# Fitting a minibinder to a CdiA C-terminal domain protein

An exposed strand edge poses a mixed chemical problem: its backbone offers hydrogen bonds, while the surrounding surface combines oily side chains with charged ones that are costly to bury. Such a site lies on our target, a tRNA nuclease CdiA C-terminal domain-containing protein from Corynebacterium.

Target sequence: MYDNSDTSKFTAIKQLPQNGRERLVYESEQRIINWLNSNVAKSVQRIGRIDDLDAPAPSTLPDIVVDDRTAVIKTVHSKESIVKRAAWAVLQSRMMIFDARGADGRNLVGEKDIEAGMRQAVQDYGMNIDLIIVFNNDATLFWEAES

Starting 90-residue minibinder: MKTLLEKILEKQAKTPEEYEAIVKRLKEIKKEIKKKGKKGSEPRFLDRVQNTKEGLLITMRFFEIYKGEDKVSVFKFYLGWDGSLEFLPV

Predicted starting complex, target first:
Amino acid sequence: MYDNSDTSKFTAIKQLPQNGRERLVYESEQRIINWLNSNVAKSVQRIGRIDDLDAPAPSTLPDIVVDDRTAVIKTVHSKESIVKRAAWAVLQSRMMIFDARGADGRNLVGEKDIEAGMRQAVQDYGMNIDLIIVFNNDATLFWEAES
Amino acid sequence: MKTLLEKILEKQAKTPEEYEAIVKRLKEIKKEIKKKGKKGSEPRFLDRVQNTKEGLLITMRFFEIYKGEDKVSVFKFYLGWDGSLEFLPV
Repeated sequence: MYDNSDTSKFTAIKQLPQNGRERLVYESEQRIINWLNSNVAKSVQRIGRIDDLDAPAPSTLPDIVVDDRTAVIKTVHSKESIVKRAAWAVLQSRMMIFDARGADGRNLVGEKDIEAGMRQAVQDYGMNIDLIIVFNNDATLFWEAES
Repeated sequence: MKTLLEKILEKQAKTPEEYEAIVKRLKEIKKEIKKKGKKGSEPRFLDRVQNTKEGLLITMRFFEIYKGEDKVSVFKFYLGWDGSLEFLPV
């Protein structure tokens, strides 16, 4: 058990998770955050989740703020996981950033399955989502809702 | 408001002039593809983007998102930072 500093309003993101599984999730999210900082955004900030840890699934809070927009980040490993993650993510934010890479940067999902999963998720959960799937080093699929 | 692809282009371009030229060219390409779309549909793009040092390799899937629709047109092209444009075999 650990405690925040006196000025804890914004700094909860400074503490690493204590258990191994939560730490693996945190590290996976950090790879996406790093990719976003390098390729897309001027700033990416984690949203504090302490209250959210007590909420039943699904969580309704987004994971990060990318410049001026909230977003959900998830790792995906199959066509089906893309569709399932989008179904939950739509409850949290309109912007979804999925990582189809493993920790070593290799694709976890074949490109045809990524494209099919993205198409299905967009058909199922609306033209009003923005979905990014990062895969296979330097390649990315984009779906952006038109305004 | 800039699209996500436009944000990537802004970070990758060496100068504001390169950025403006690339965005203009990309919008022209999408506009031309939309002209070939079906009457009464709302065209949609799923873009595959691969960064290279000399530019962007882009595959665009143009499709309708409504049920039962499986008409997809695919366009592949290289869009260089020097302003070059080359359509490639799909």

The binder pairs its first strand with the target's edge, flanked by its first helix and second strand. All structures and binding effects described here are computed predictions, not measurements. Each design is compared with the baseline, the best design up to that point.

## 1. D47S

Does D47S impair binding to the target?

Prediction: No, binding is left intact. Binder residue 47, on the first strand, keeps its backbone hydrogen bond to target Phe142, a bond that needs no particular side chain. The start remains the baseline.

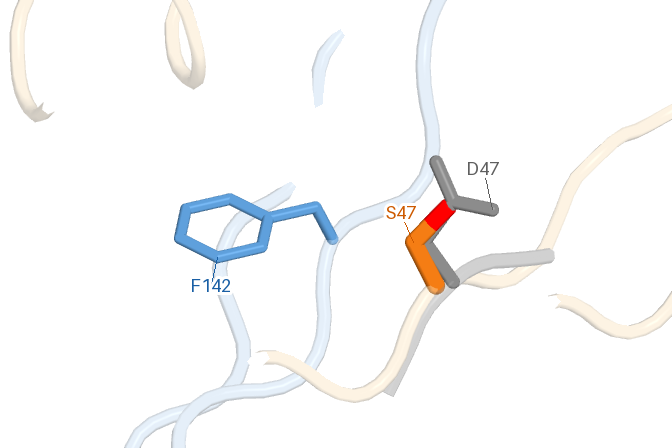
D47S beside target Phe142, with the old side chain gray, the new one orange and the target blue. Each close-up shows one of several predicted models, with close polar atoms joined by dashes; the text counts only contacts that most of the models share.

## 2. D70V

Would ordering D70V give you a better binder?

Prediction: Yes, a far better one. On the binder's third strand, Asp70 only grazes target Arg119. Valine packs against target Arg119, Val122 and Gln123 and adds a backbone hydrogen bond to Arg119. A nonpolar group is probably easier to bury on this helix than a carboxylate. D70V joins the baseline.

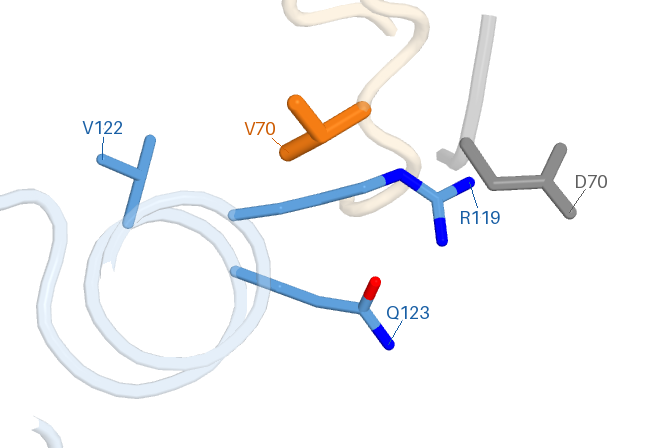
D70V with target Arg119, Val122 and Gln123, the old binder laid onto the new pose.

## 3. K7Y/I8L/F45R/R61Y

Does K7Y/I8L/F45R/R61Y leave binding intact?

Prediction: No, it impairs binding. On the binder's second strand, Tyr61 replaces arginine's salt bridges to target Glu111 and Glu115 with a hydrogen bond and packing. In its first helix, Leu8 loses target Val40, while binder positions 7 and 45 stay marginal. Either loss could matter, but neither is tested alone. The baseline stands.

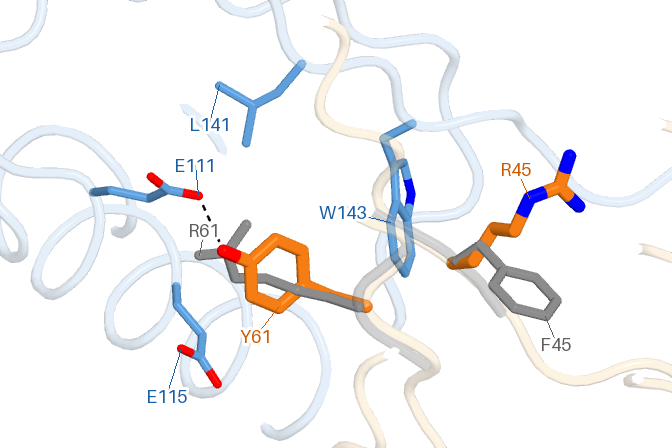
R61Y and F45R with target Glu111, Glu115, Leu141 and Trp143.

## 4. R48K

Is binding gained or reduced with R48K?

Prediction: Gained. Lysine, on the binder's first strand, keeps the salt bridge to target Glu111 and the contacts with Ala139 and Leu141, and also reaches target Phe135. Its slimmer tip may fit this partly hydrophobic spot better. R48K is carried forward.

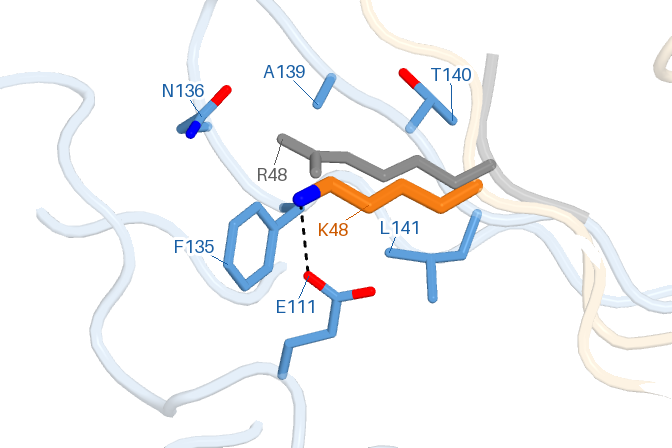
R48K among target Glu111, Phe135, Ala139 and Leu141.

## 5. D47I/K48R/R61F/F63Y

Does D47I/K48R/R61F/F63Y impair binding?

Prediction: No, binding stays about the same. Binder Ile47 retains the backbone bond, Arg48 loses target Phe135 and Ala139, and binder Phe61 gives up the salt bridges. Meanwhile, binder Tyr63 hydrogen-bonds to the backbone of target Arg119, and binder Lys7 pairs with target Asp67. Gains may offset losses. The baseline is unchanged.

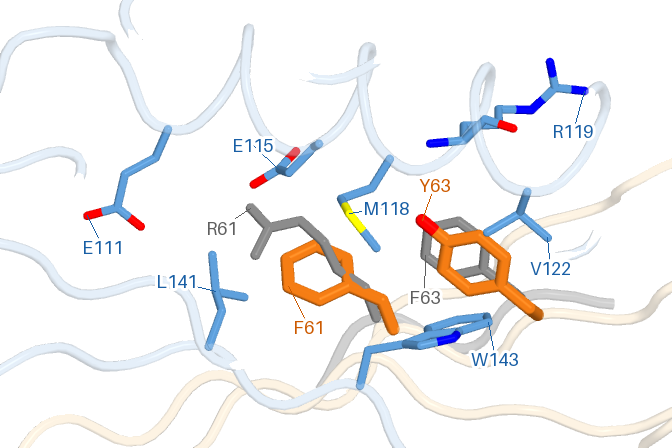
F63Y and R61F with target Glu111, Glu115, Arg119 and Trp143.

## 6. L4V/Q12D/Q50R/R61W

Would L4V/Q12D/Q50R/R61W give you a better binder?

Prediction: No, a far worse one. The pose shifts, and binder residue 4 leaves target Met95 and Ile132 for Leu131, Phe142 and Glu144. Binder Asp12 has no stable partner, and Trp61 abandons the target's glutamates, although binder Arg50 pairs with target Glu111. With so much moving, no single edit can be blamed, and none is kept.

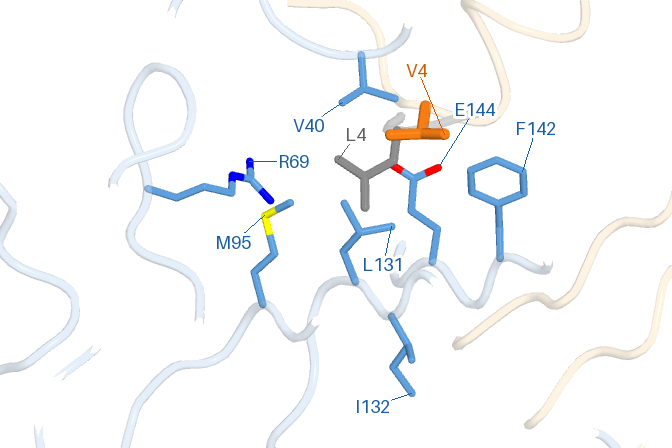
L4V with target Met95, Leu131, Ile132, Phe142 and Glu144.

## 7. T3S

Does T3S leave binding intact?

Prediction: Yes, essentially untouched. In the binder's opening loop, serine preserves threonine's hydrogen bond to target Glu144 but loses the packing against it. The missing methyl group seems to matter little. The baseline keeps Thr3.

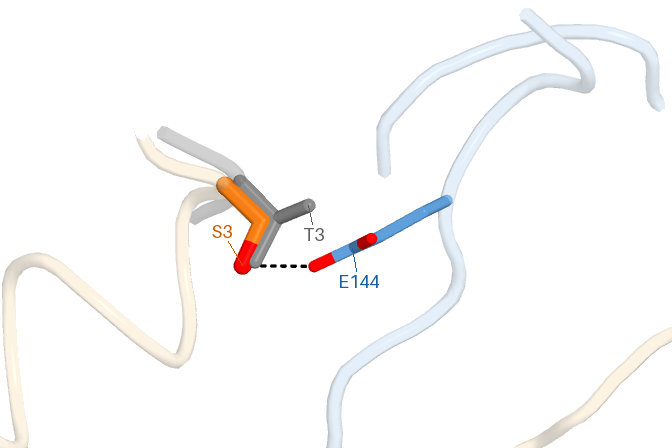
T3S beside target Glu144.

## 8. F63D

Is binding gained or reduced with F63D?

Prediction: Greatly reduced. Phe63, on the binder's second strand, rests against target Met118, Arg119, Val122 and Trp143. Aspartate exchanges all this for a salt bridge to Arg119, apparently poor compensation for uncovering a hydrophobic patch. The baseline keeps Phe63.

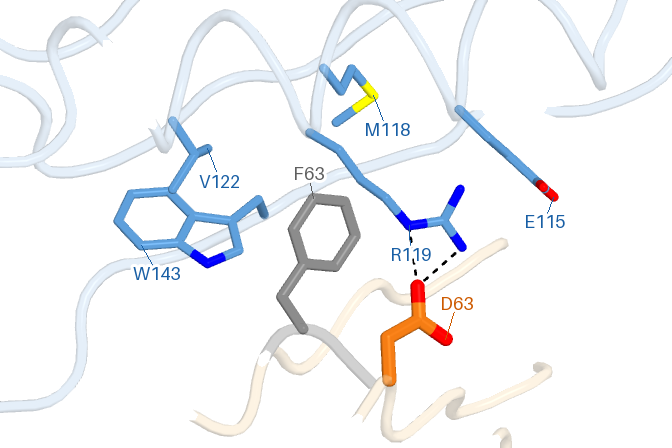
F63D with target Met118, Arg119, Val122 and Trp143.

## 9. I65F

Does I65F impair binding?

Prediction: No, binding is preserved. Ile65, further along the binder's second strand, leans on target Val122, whereas phenylalanine only brushes Val122 and Gln123. This suggests a peripheral contact, and the edit is not kept.

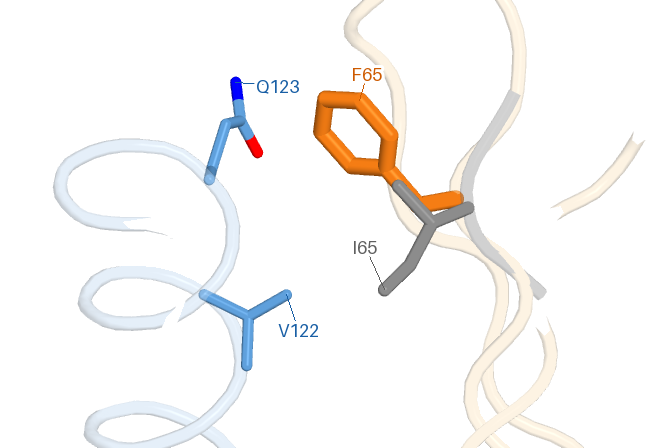
I65F near target Val122 and Gln123.

## 10. F63E

Would ordering F63E improve on the baseline?

Prediction: No, it gives a far worse binder. Glutamate, longer than aspartate, both touches target Arg119 and forms a salt bridge with it, but still loses target Met118, Val122 and Trp143. Both acids suggest that hydrophobic cover outweighs charge pairing here. Binder Phe63 stays.

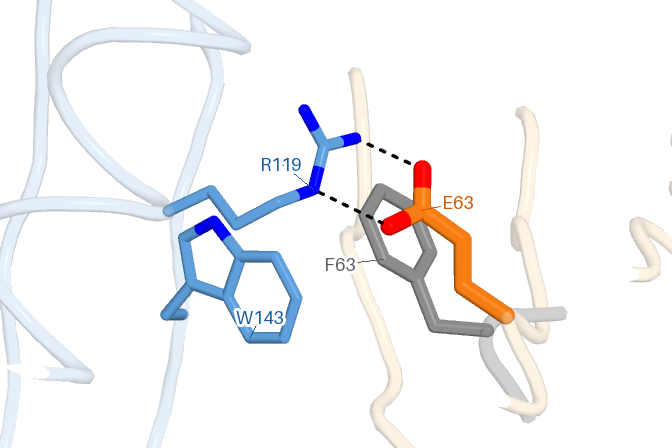
F63E with target Arg119 and Trp143, the old binder laid onto the new pose.

## 11. I8F/D47I/K48L/Q50N

Does I8F/D47I/K48L/Q50N leave binding intact?

Prediction: Yes, and it improves it. Binder Phe8 sets a larger surface against the same target residues, Trp35, Asn39, Val40 and Phe142. Binder Leu48 touches target Glu111 and Leu141 without a salt bridge, while binder Ile47 keeps its backbone bond and Asn50 makes only light contact. Elsewhere, binder Lys7 and Lys30 gain salt bridges to target Asp67 and Glu144, respectively.

Added nonpolar surface may help, but the credit cannot be divided among the edits. All four enter the baseline.

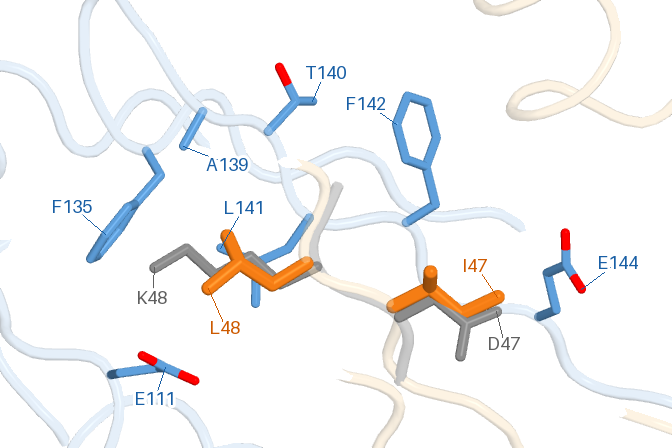
K48L and D47I with target Glu111, Phe135, Leu141 and Phe142.

## 12. K30Y

Is binding gained or reduced with K30Y?

Prediction: Neither; it is about the same. Lys30, on the binder's second helix, forms a salt bridge with target Glu144, whereas tyrosine finds no lasting partner. The bridge appears dispensable, as solvent-exposed ion pairs often are. The baseline stands.

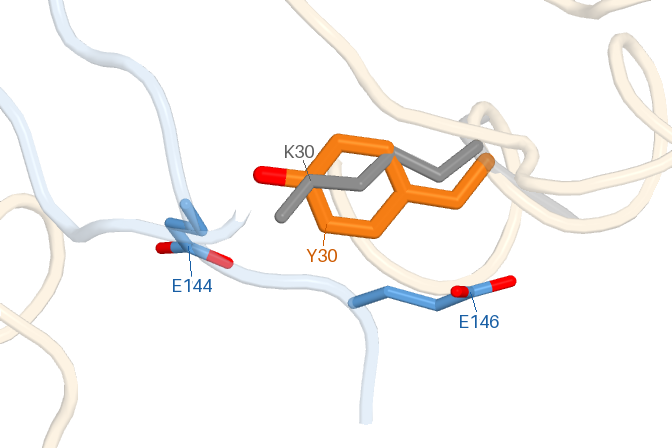
K30Y near target Glu144 and Glu146.

## 13. L4R/F8D/V49L/F63R

Does L4R/F8D/V49L/F63R impair binding?

Prediction: Yes, severely. The binder cannot be placed reliably, so its new contacts are unknown. In the baseline, binder Leu4, Phe8 and Val49 surround target Phe142, and binder Phe63 covers target Met118 and Trp143. Putting charges at three of these hydrophobic positions plausibly disrupts the interface, though individual effects are unresolved. The edits are dropped.

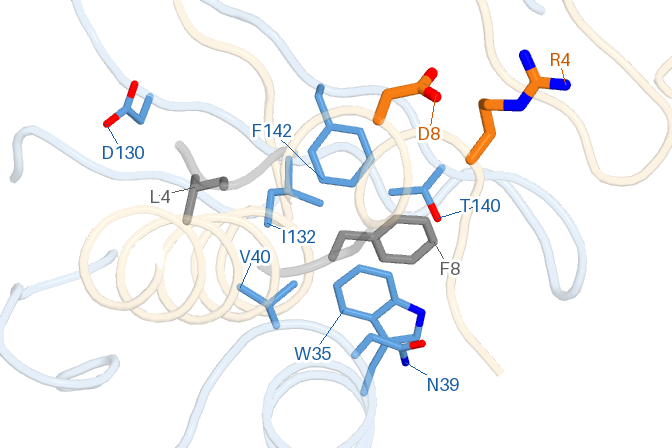
L4R and F8D with target Trp35, Val40, Ile132 and Phe142, the variant laid onto the earlier design's pose.

## 14. L5M/F45W/L46Y/V72E

Would ordering L5M/F45W/L46Y/V72E give you a better binder?

Prediction: No, an equivalent one. Binder Met5 still touches target Phe142. On the binder's first strand, Trp45 adds a hydrogen bond to target Glu146, and Tyr46 extends to target Glu115 and Met118. On its third strand, Glu72 pairs with target Arg119 but approaches the like charge of target Glu115. These effects may cancel, and the baseline is retained.

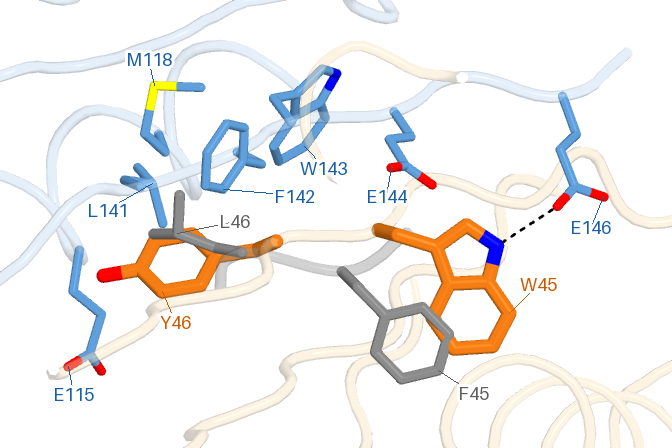
L46Y and F45W with target Glu115, Met118, Trp143 and Glu146.

## 15. V70I

Does V70I leave binding intact?

Prediction: Yes, essentially unchanged. Binder Ile70 reproduces valine's backbone hydrogen bond and its packing against target Arg119, Val122 and Gln123. Either branched side chain seems sufficient, so valine stays.

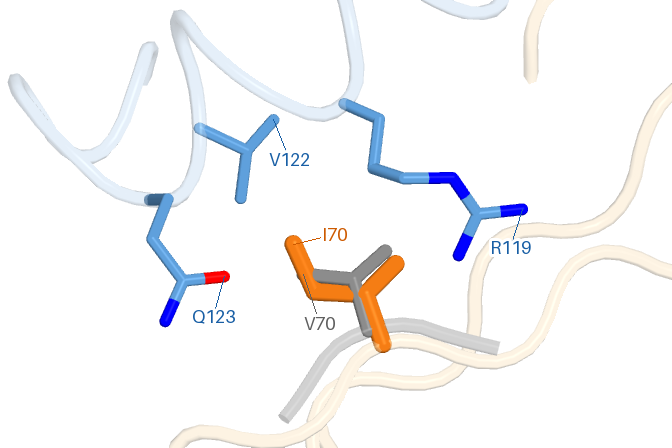
V70I against target Arg119, Val122 and Gln123.

## 16. I47T

Is binding gained or reduced with I47T?

Prediction: Neither; it holds level. Binder Thr47 makes the same backbone bond to target Phe142 as aspartate, serine and isoleucine do, supporting a mainly backbone role for this position. The baseline keeps Ile47.

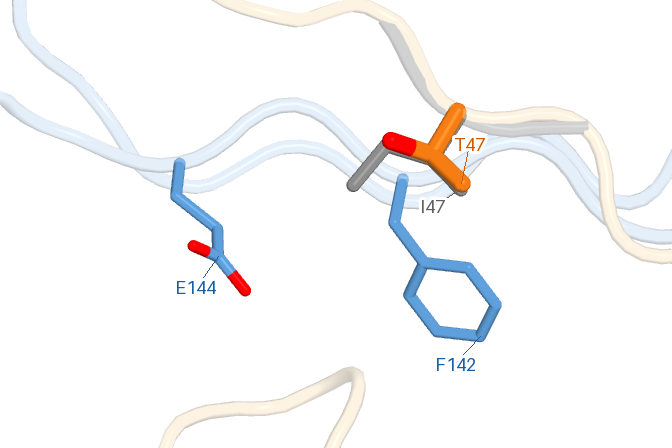
I47T beside target Phe142 and Glu144.

## 17. L4F

Does L4F impair binding?

Prediction: No, binding is left intact. Binder Phe4 retains target Met95, Ile132 and Phe142 and trades target Asp130 for Val40. The patch appears to accept a ring without rewarding it, and leucine remains.

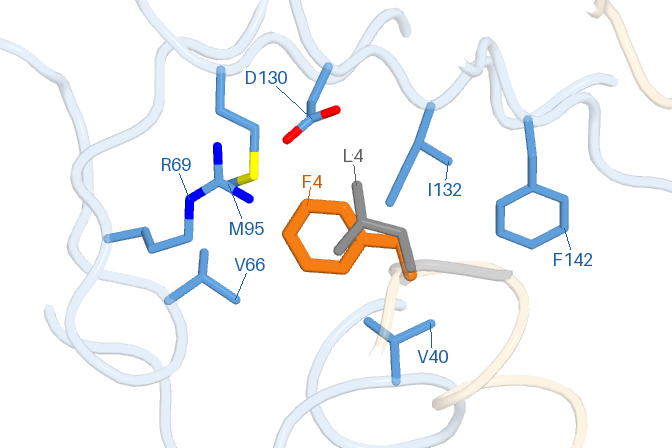
L4F among target Val40, Met95, Ile132 and Phe142.

## 18. Q12H

Would Q12H give you a better binder?

Prediction: No, a comparable one. On the binder's first helix, histidine turns a glancing contact with target Asn39 into packing and a hydrogen bond. Elsewhere, binder Phe45 loses its backbone bond to target Glu144. The contacts do not clearly explain the balance. The edit is not kept.

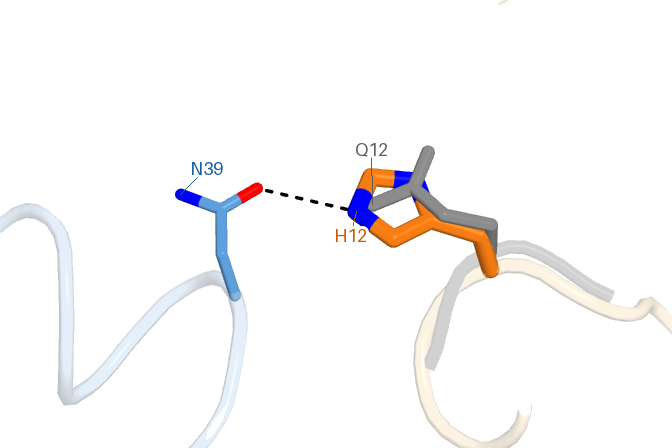
Q12H beside target Asn39.

## 19. L5V

Does L5V leave binding intact?

Prediction: Yes, virtually unaltered. Val5, in the binder's first helix, keeps leucine's contact with target Phe142 and adds a backbone hydrogen bond to target Glu144. A smaller hydrophobic residue seems adequate, and the baseline stands.

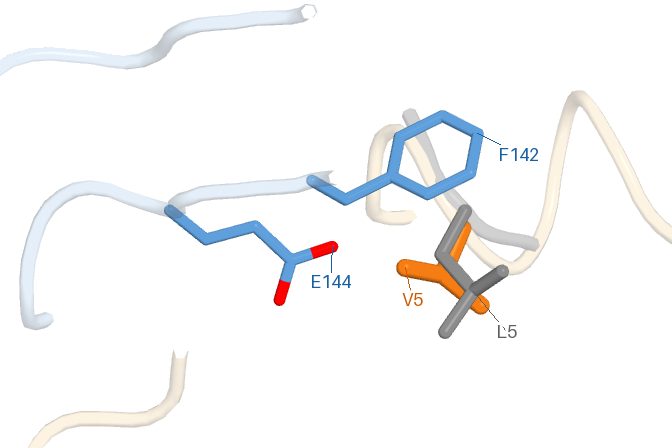
L5V with target Phe142 and Glu144.

## What this target wants from a binder

Design 11 is the final baseline of this ranked series and is predicted to bind far better than the start, with a confidently modelled interface. Relative to the start, it carries I8F/D47I/R48L/Q50N/D70V.

Final sequence: MKTLLEKFLEKQAKTPEEYEAIVKRLKEIKKEIKKKGKKGSEPRFLILVNNTKEGLLITMRFFEIYKGEVKVSVFKFYLGWDGSLEFLPV

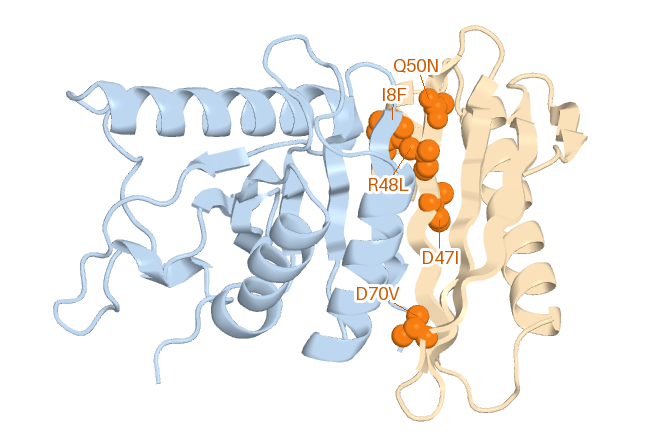
The final complex, with the target pale blue, the binder pale orange and side chains that differ from the start as orange spheres.

The predictions favor a paired strand with hydrophobic packing on both sides. Binder residues 45, 47, 49 and 51 form backbone bonds with target Glu144, Phe142, Thr140 and Asp138. Binder position 47 accepts varied side chains. At 48, lysine is favored over arginine in a direct comparison, and leucine serves within a combined design.

On one side, the predictions favor nonpolar residues at binder positions 4, 5 and 8, around target Phe142. On the other, they favor an aromatic ring at binder position 63, against target Arg119 and Trp143, and valine or isoleucine at binder position 70, against target Arg119, Val122 and Gln123. Binder Arg61 complements target Glu111 and Glu115, though one combined design replaces it without a predicted penalty.

The models argue against acids at binder position 63 and aspartate at 70, despite the nearby target arginine, and against charging positions 4, 8 and 63 together. Polar contacts at the rim often come and go with little computed effect, so covering the hydrophobic patches takes priority.